The target is a DUF59 domain-containing protein.

Target sequence: MGLKDWFNRKAAEIAEEDKERKMRLERDIIMALRQVYDPEIPVNVYDLGLIYEVKVDDDHNVYIQMTLTAPNCPMADYVMEQVRTAVEDVPGVVSAKIDLVFEPVWDKSRMSEEALVELGLDD

Starting binder sequence: SRAILEAIGTRLFETKARIRRALREVRRRKHKAERALEKHGRPEDRRKIERLSPPEEILERRLKRMEKIIAGYRAFAAALD

The predicted pose of the binder on its target:
């Protein structure tokens, strides 16, 4: 019941508030990603399973690891810039860094079930 | 009294939080100007980056100072128990 315990509880409350803020930011980022569409498949990049990782650090810098449906897509730079812009437009985001990777290889199994049904690929 | 010591601690945490928010905003504005400079090459974007760097440095130093003050207050509070 001393001041040490008060300090520890207050610090824990602040840490939890920071965690909740980062979680809300991540949710808003995912919503923004659902507004970015692949130029060839009429599905947003998130539901296509092109987004492998979303990380928000304590300074609200965002790291996104993503892929493309094919490794030699001529629209790669366009899609990456659309993702970067969409994420950086989310209120509270300081910056976004997009890391394009080709491992693991993308395939249609990474699509959401809803997207697969809409495209008739749910075999 | 305990209430006064808790009020001091609360104010210290609140001050740190305000500095952190201000620093994130300065960094966000600086980042946007850097992107615009890369895209368009405009002199006004370069000037904006230059104007934002001193306040960024000041806020970084203030944040580090607040962290040290809070750590010292934590140790002081522990010693009172």

All structures and outcomes here are computed predictions, not experimental results.

The first mutant is R27A. In the starting binder, R27 sits on helix 1 and only grazes target D59 and V94. The predicted effect on binding has no clear direction. A27 still brushes target V94, so the long side chain probably contributes little. The starting design remains the running best.

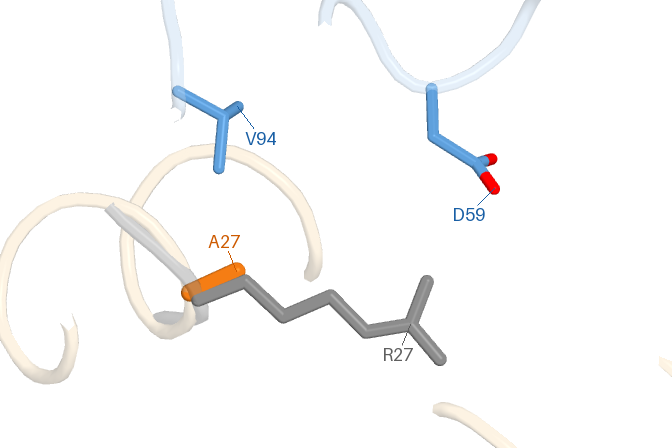
R27A beside target D59 and V94, with the old side chain in gray, the new one in orange and target residues in blue. Here and below, any dashes link polar atoms that lie close in one sampled model; the text counts only contacts that most of the models share.

E6M replaces a helix 1 glutamate that rests against target W6. The mutation is expected to weaken the complex greatly. The mutant has no reliable docked arrangement, so its contacts cannot be read. Glutamate may suit this spot because its carbon stem can lie on the tryptophan while its charged tip stays in water. E6 is kept.

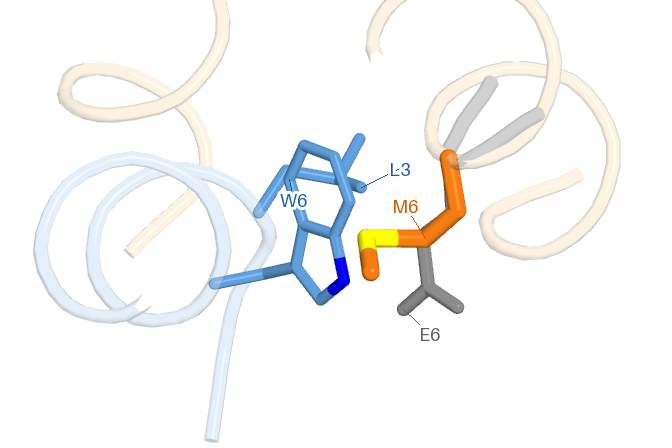
E6M laid onto the earlier design's pose, with target L3 and W6.

A77Y puts an aromatic ring on helix 2, where alanine touches target L3. In this binder, the mutation boosts predicted binding. Y77 keeps target L3 and also reaches W6 and F7. Elsewhere, binder F13 gains target A11, and binder R2 leaves target G2. The ring likely helps by covering more of the hydrophobic face of the target's N-terminal helix. This mutant becomes the running best.

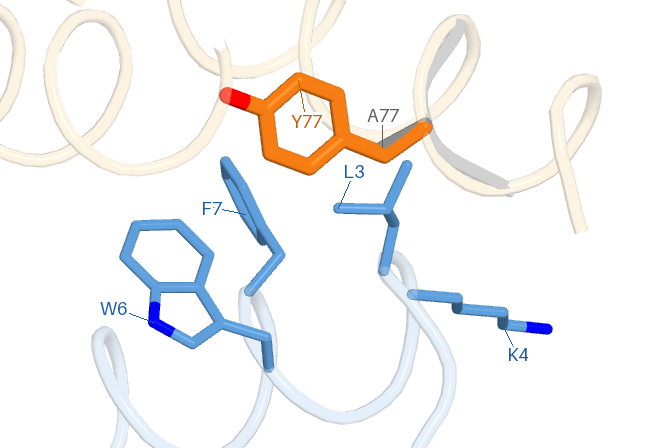
A77Y with target L3, K4, W6 and F7.

R20K exchanges one positive residue for another on helix 1, where R20 forms a salt bridge with target D18. With the running best as the baseline, computed affinity stays about level. K20 keeps the bridge, which suggests that either positive group can serve in this setting. Binder R35 gains packing against target E88, while binder R24 loses a hydrogen bond to the backbone of target D58. The mutation is not carried forward.

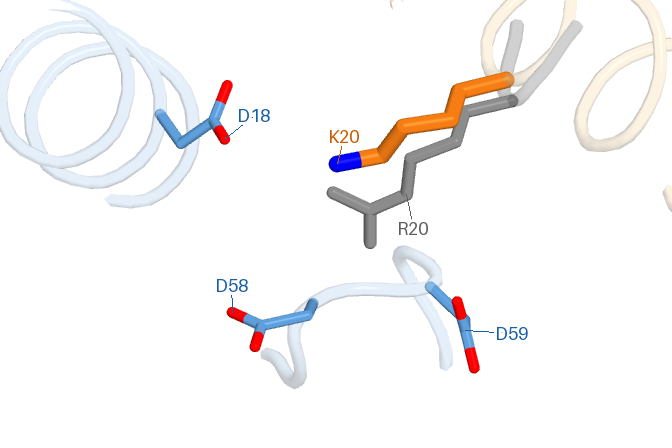
R20K with target D18, D58 and D59.

R24Y changes the helix 1 arginine that hydrogen bonds to the backbone of target D58 and lies against target H60 and V94. With this mutation included, the binder is predicted to underperform the running best. Y24 retains the hydrogen bond and target H60, but trades target V94 for D59. Binder R28 also comes off target V94, and binder R20 now sits near the like charge of target R21. The rigid ring may shift the helix enough to loosen the neighboring contacts. R24 stays.

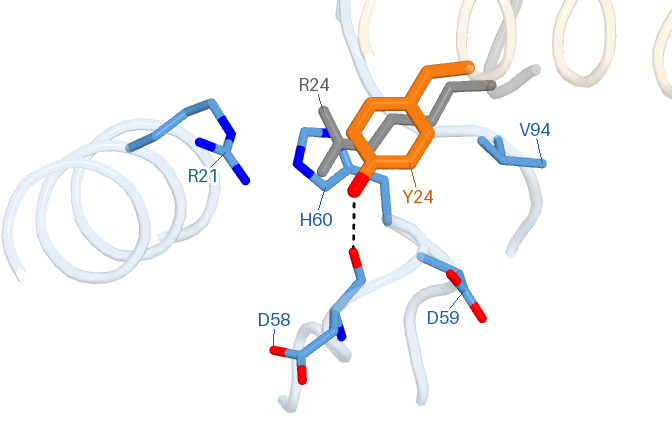
R24Y with target R21, D58, D59, H60 and V94.

R2W/R74A/A78N/D81N alters both ends of the binder. R2, on helix 1, hydrogen bonds to the backbone of target M1. On helix 2, R74 lies against target F7 and hydrogen bonds to target N8, while A78 touches target K4. The terminal D81 contacts target G2, L3 and K4, bonding to the backbone of the last two. Predicted binding moves downward. W2 rests on target L3 and A74 keeps target F7, but both asparagines make only glancing contact, and binder L80 leaves target L3. Losing the hydrogen bonds around the target's N-terminus is a plausible cause, though no single mutation can be blamed. The set is dropped.

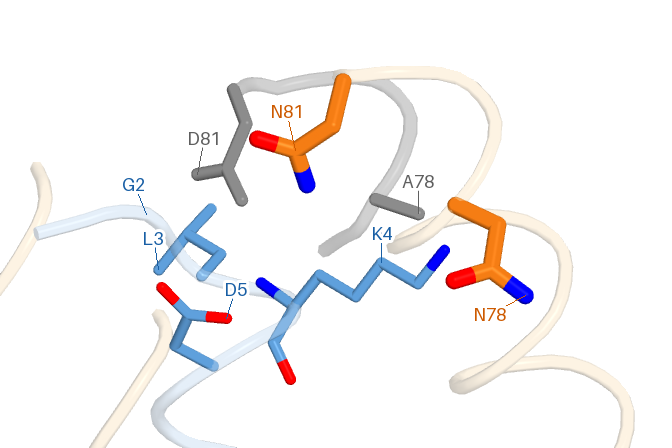
D81N and A78N with target G2, L3, K4 and D5.

The next mutant is R2Y/R20K/R27E/Y77F. Beforehand, binder R2 bonds to the backbone of target M1, R20 pairs with target D18, R27 skims target D59 and V94, and Y77 covers target L3, W6 and F7. The combination is expected to give a much weaker complex. F77 keeps the tyrosine's partners and Y2 lies on target L3, but K20 hardly reaches target D18, and E27 just brushes target V94. Binder F13 loses target A11, A78 loses target K4, and R35 loses its salt bridge to target E81. Since R20K alone is tolerated, the cost probably comes from the other mutations or their combination. None is kept.

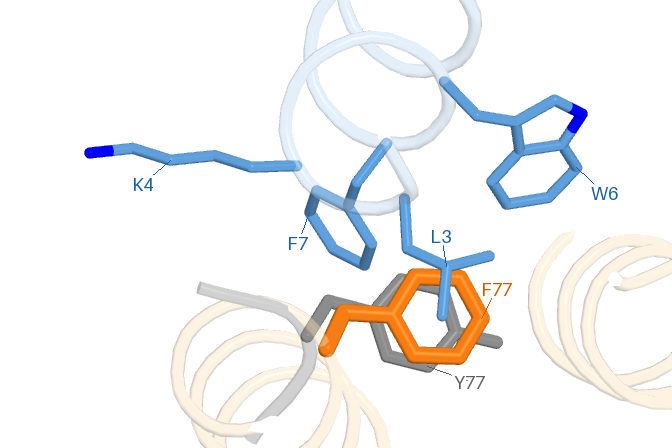
Y77F with target L3, K4, W6 and F7.

F13L shrinks a helix 1 residue nestled among target F7, K10, A11 and I14. In this binder, the mutation improves modelled binding. L13 touches the same residues. Binder T10 gains target K10, binder R21 approaches the like charge of target R21, and binder R35 loses its bridge to target E81. These contacts do not clearly explain the gain, although leucine may simply fit the hydrophobic patch more comfortably. The running best now carries F13L/A77Y.

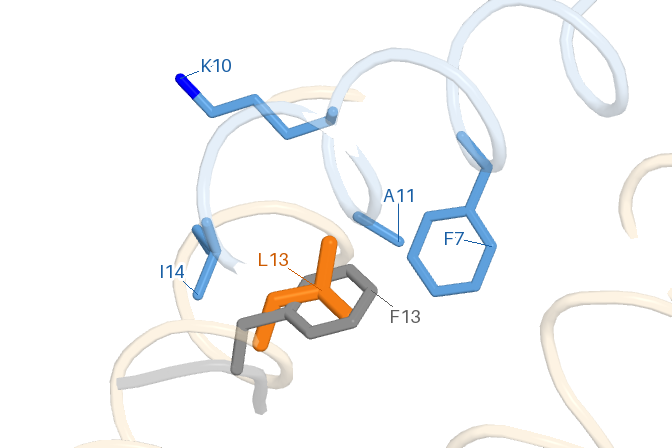
F13L with target F7, K10, A11 and I14.

Y77E places an acid where the helix 2 tyrosine covers target L3, W6 and F7. Against the running best, computed affinity falls sharply. No dependable pose emerges. A carboxylate is costly to remove from water, and these nonpolar side chains would likely offer nothing in return. Y77 is retained.

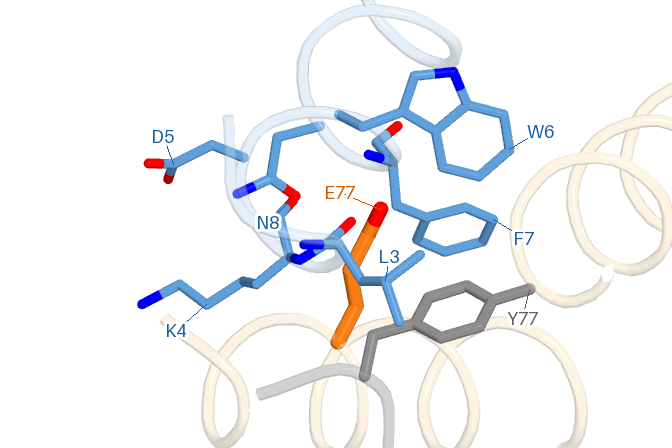
Y77E laid onto the earlier design's pose, with target L3, K4, D5, W6, F7 and N8.

G9E adds a side chain to helix 1 at a glycine that lightly touches target W6 and F7. As long as it is included, the binder is predicted to fall far short of the running best. The mutant cannot be placed on the target with confidence. Glycine probably leaves room for the target's aromatic rings, whereas glutamate would bring both bulk and charge up against them. G9 stays.

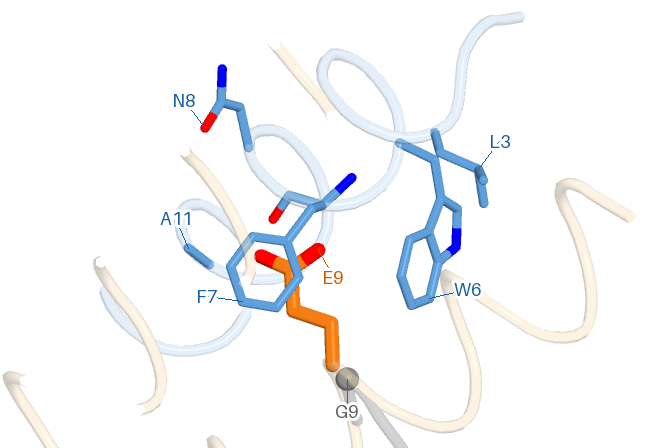
G9E laid onto the earlier design's pose, with target L3, W6, F7, N8 and A11.

R21Y removes a positive charge on binder helix 1 that lies close to the target's own R21. Predicted binding moves neither clearly up nor down. Y21 finds no stable partner, although binder R20 gains a hydrogen bond to the backbone of target D58 and binder R35 regains its bridge to target E81. The repulsion between the arginines is presumably mild, since relieving it achieves little. The running best is unchanged.

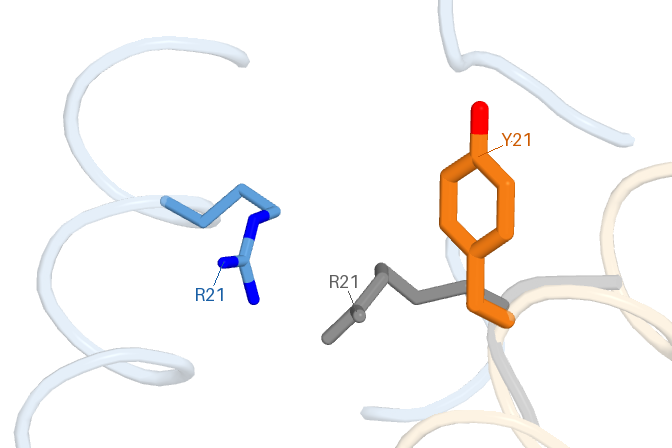
Binder mutation R21Y beside target R21.

R2L/L13R/R24P/Y77H spans both helices. Binder R2 bonds to the backbone of target M1 and touches target L3, and L13 sits among target F7, K10, A11 and I14. Binder R24 engages target D58, D59, H60 and V94, and Y77 covers target L3, W6 and F7. The set is expected to weaken the complex severely. There is no trustworthy pose to inspect. Proline can break a helix, and arginine at position 13 would push a charge into a hydrophobic patch beside target K10, but neither is tested alone. The mutant is discarded.

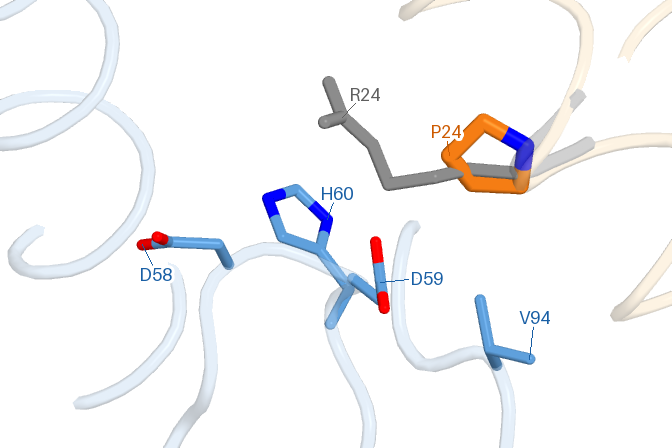
R24P laid onto the earlier design's pose, with target D58, D59, H60 and V94.

A78G removes a methyl group that touches target K4 from near the end of helix 2. In this binder, the mutation leaves modelled binding essentially unaltered. G78 only grazes target K4, but binder R74 and Y77 now both reach that lysine, which may make up for the loss. A78 remains in the running best.

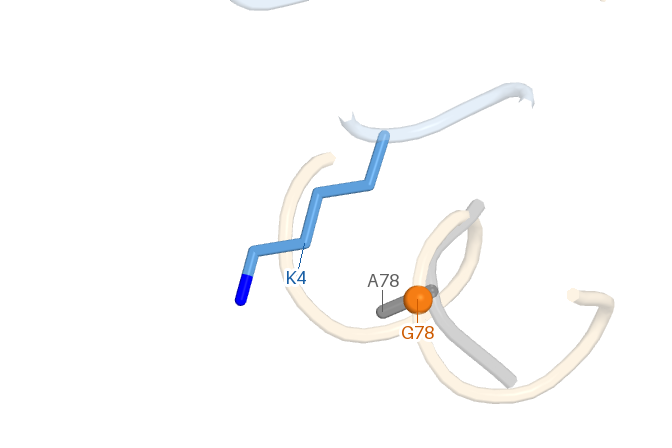
A78G with target K4.

R28K/Y77H/A78E/L80V comes next. On helix 1, R28 lies along target G92, V93 and V94. On helix 2, Y77 covers target L3, W6 and F7, A78 touches target K4, and L80 touches target L3. With the running best as the baseline, predicted affinity is much lower. K28 keeps target V94 and bonds to the backbone of target E88 and V93, E78 keeps target K4, and binder Y73 gains target F7. However, H77 reaches only target L3, V80 has no lasting contact, and binder R2 slips off target L3. Thinner hydrophobic cover on the target's N-terminal helix may outweigh the new hydrogen bonds. The set is not adopted.

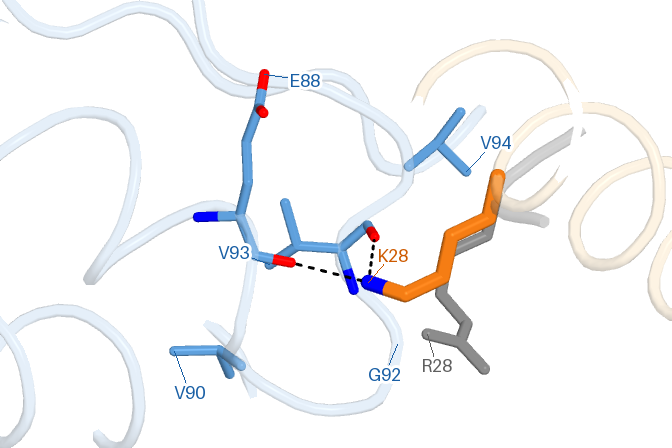
R28K with target E88, V90, G92, V93 and V94.

R2Y/R27H/H31N/R35Q is confined to helix 1. Binder R2 contacts target M1 and L3, and R27 skims target D59 and V94. Binder H31 hydrogen bonds to target E88 and rests on target S95, while R35 forms a salt bridge with that same glutamate and lies against the like-charged target R84. With these mutations included, the binder is expected to trail the running best by a wide margin. Its position on the target is uncertain. Replacing both partners of target E88 could release this end of the interface, though the individual effects cannot be separated. The running best stands.

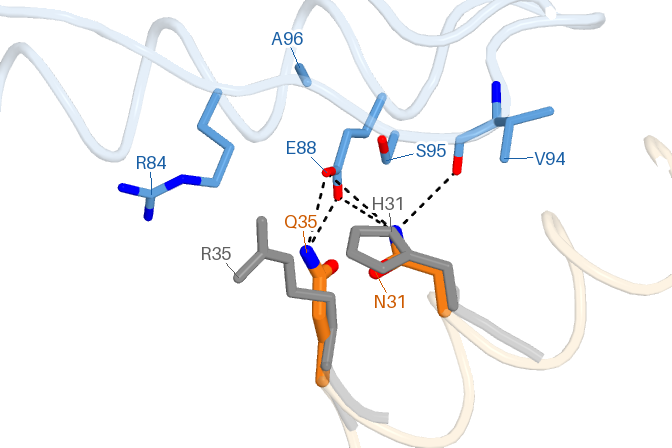
H31N and R35Q with target R84, E88, V94, S95 and A96.

R2S/R27K/R28Y/D81N involves two regions. At one, binder R2 and D81 bond to the backbone of target M1, L3 and K4. At the other, binder R27 skims target D59 and V94, and R28 lies along target G92, V93 and V94. Predicted binding moves steeply downward. No convincing pose is found. An aspartate suits the free backbone NH groups at the start of a helix, and both mutants containing D81N fare poorly. Each also changes R2 and other residues, so the link is only suggestive. These mutations are dropped.

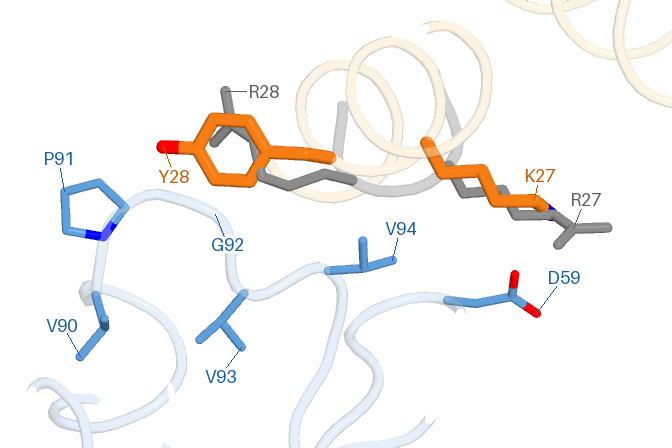
R28Y and R27K with target D59, V90, P91, G92, V93 and V94.

Y77M substitutes a flexible, nonpolar chain for the helix 2 ring that covers target L3, W6 and F7. The mutation is expected to leave the complex much weaker. The binder has no well-defined placement. Hydrophobicity alone appears insufficient, yet a ring is not essential, since the starting design docks with alanine here. The site may accept a flat ring or a small methyl more readily than a long, mobile chain. Y77 stays in the running best.

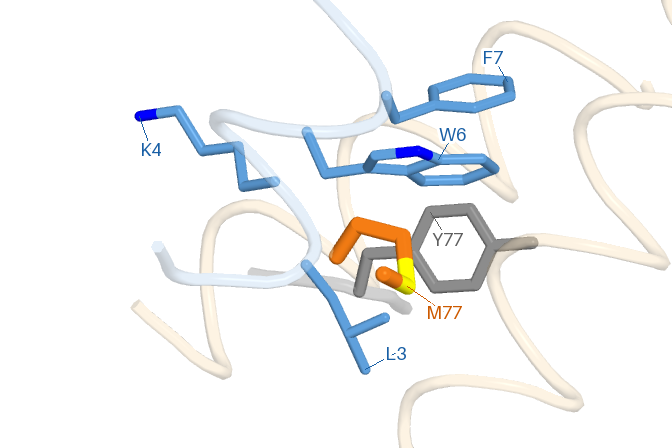
Y77M laid onto the earlier design's pose, with target L3, K4, W6 and F7.

R21Y/R24I/Y77A/A78G changes a pair on each helix. Binder R21 sits near target R21, and R24 bonds to the backbone of target D58 while touching target D59, H60 and V94. Binder Y77 covers target L3, W6 and F7, and A78 touches target K4. In this binder, the combination boosts predicted binding, and it becomes the running best.

Y21 now hydrogen bonds to target D18 and lies against target R21, while I24 rests on target D59 and H60. Binder R20 takes over the backbone bond to target D58. Like Y24, I24 gives up target V94, but here binder R28 stays on that valine, joined by R27 and H31. A77 touches target L3 and K4, G78 grazes target K4, and binder L80 and D81 lose their packing against target L3. R21Y and A78G are each neutral alone, and tyrosine beats alanine at position 77 in the starting binder. The gain may therefore reflect a better seating of helix 1 with I24 and Y21 together, though no mutant isolates this.

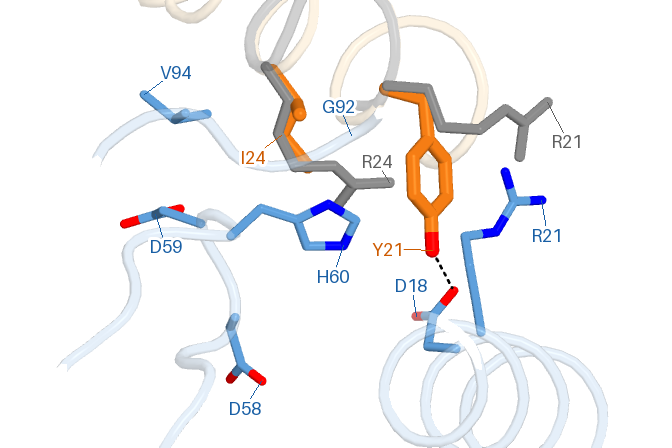
R24I and R21Y with target D18, R21, D58, D59, H60, G92 and V94.

This last mutant is the best overall. It differs from the start by F13L/R21Y/R24I/A78G and is predicted to bind far better, with a confidently modelled interface.

Final binder sequence: SRAILEAIGTRLLETKARIRYALIEVRRRKHKAERALEKHGRPEDRRKIERLSPPEEILERRLKRMEKIIAGYRAFAGALD

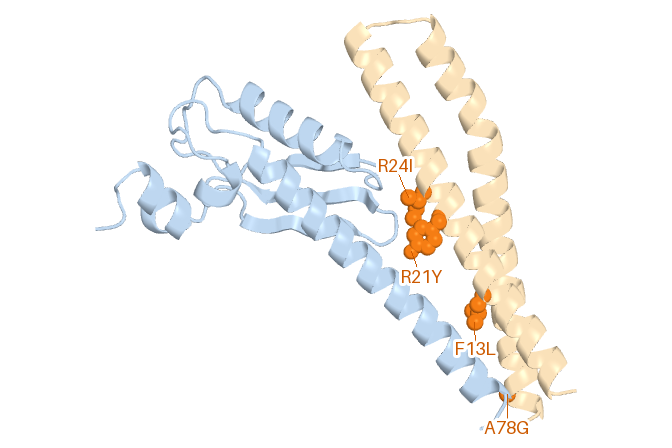
The whole final complex, with the target in pale blue, the binder in pale orange and the side chains that differ from the start as orange spheres.

The predictions favor a binder that fits closely around the hydrophobic face of the target's N-terminal helix. Leucine is preferred to phenylalanine at binder position 13, against target F7, K10, A11 and I14. Binder G9 appears to leave needed room, E6 lies on target W6, L5 meets target L3, and I70, Y73 and R74 surround target F7. Position 77 works with tyrosine or, in the final combination, alanine. Binder R2, R74 and D81 edge this patch with hydrogen bonds that seem worth keeping.

Further along helix 1, the favored design offers target D18 a positive residue at position 20, and combines Y21 with a compact, hydrophobic I24. Binder R28 lies along target G92 to V94, H31 and R35 hold target E88, and K32 pairs with target D89. Support for these comes mostly from modelled contacts and combined mutations. Binder positions 27 and 78 tolerate smaller residues.

The predictions disfavor methionine at binder position 6, glutamate at 9, tyrosine at 24, and glutamate or methionine at 77. Less directly, they argue against a charge at 13, proline within helix 1, and removing several polar anchors at once.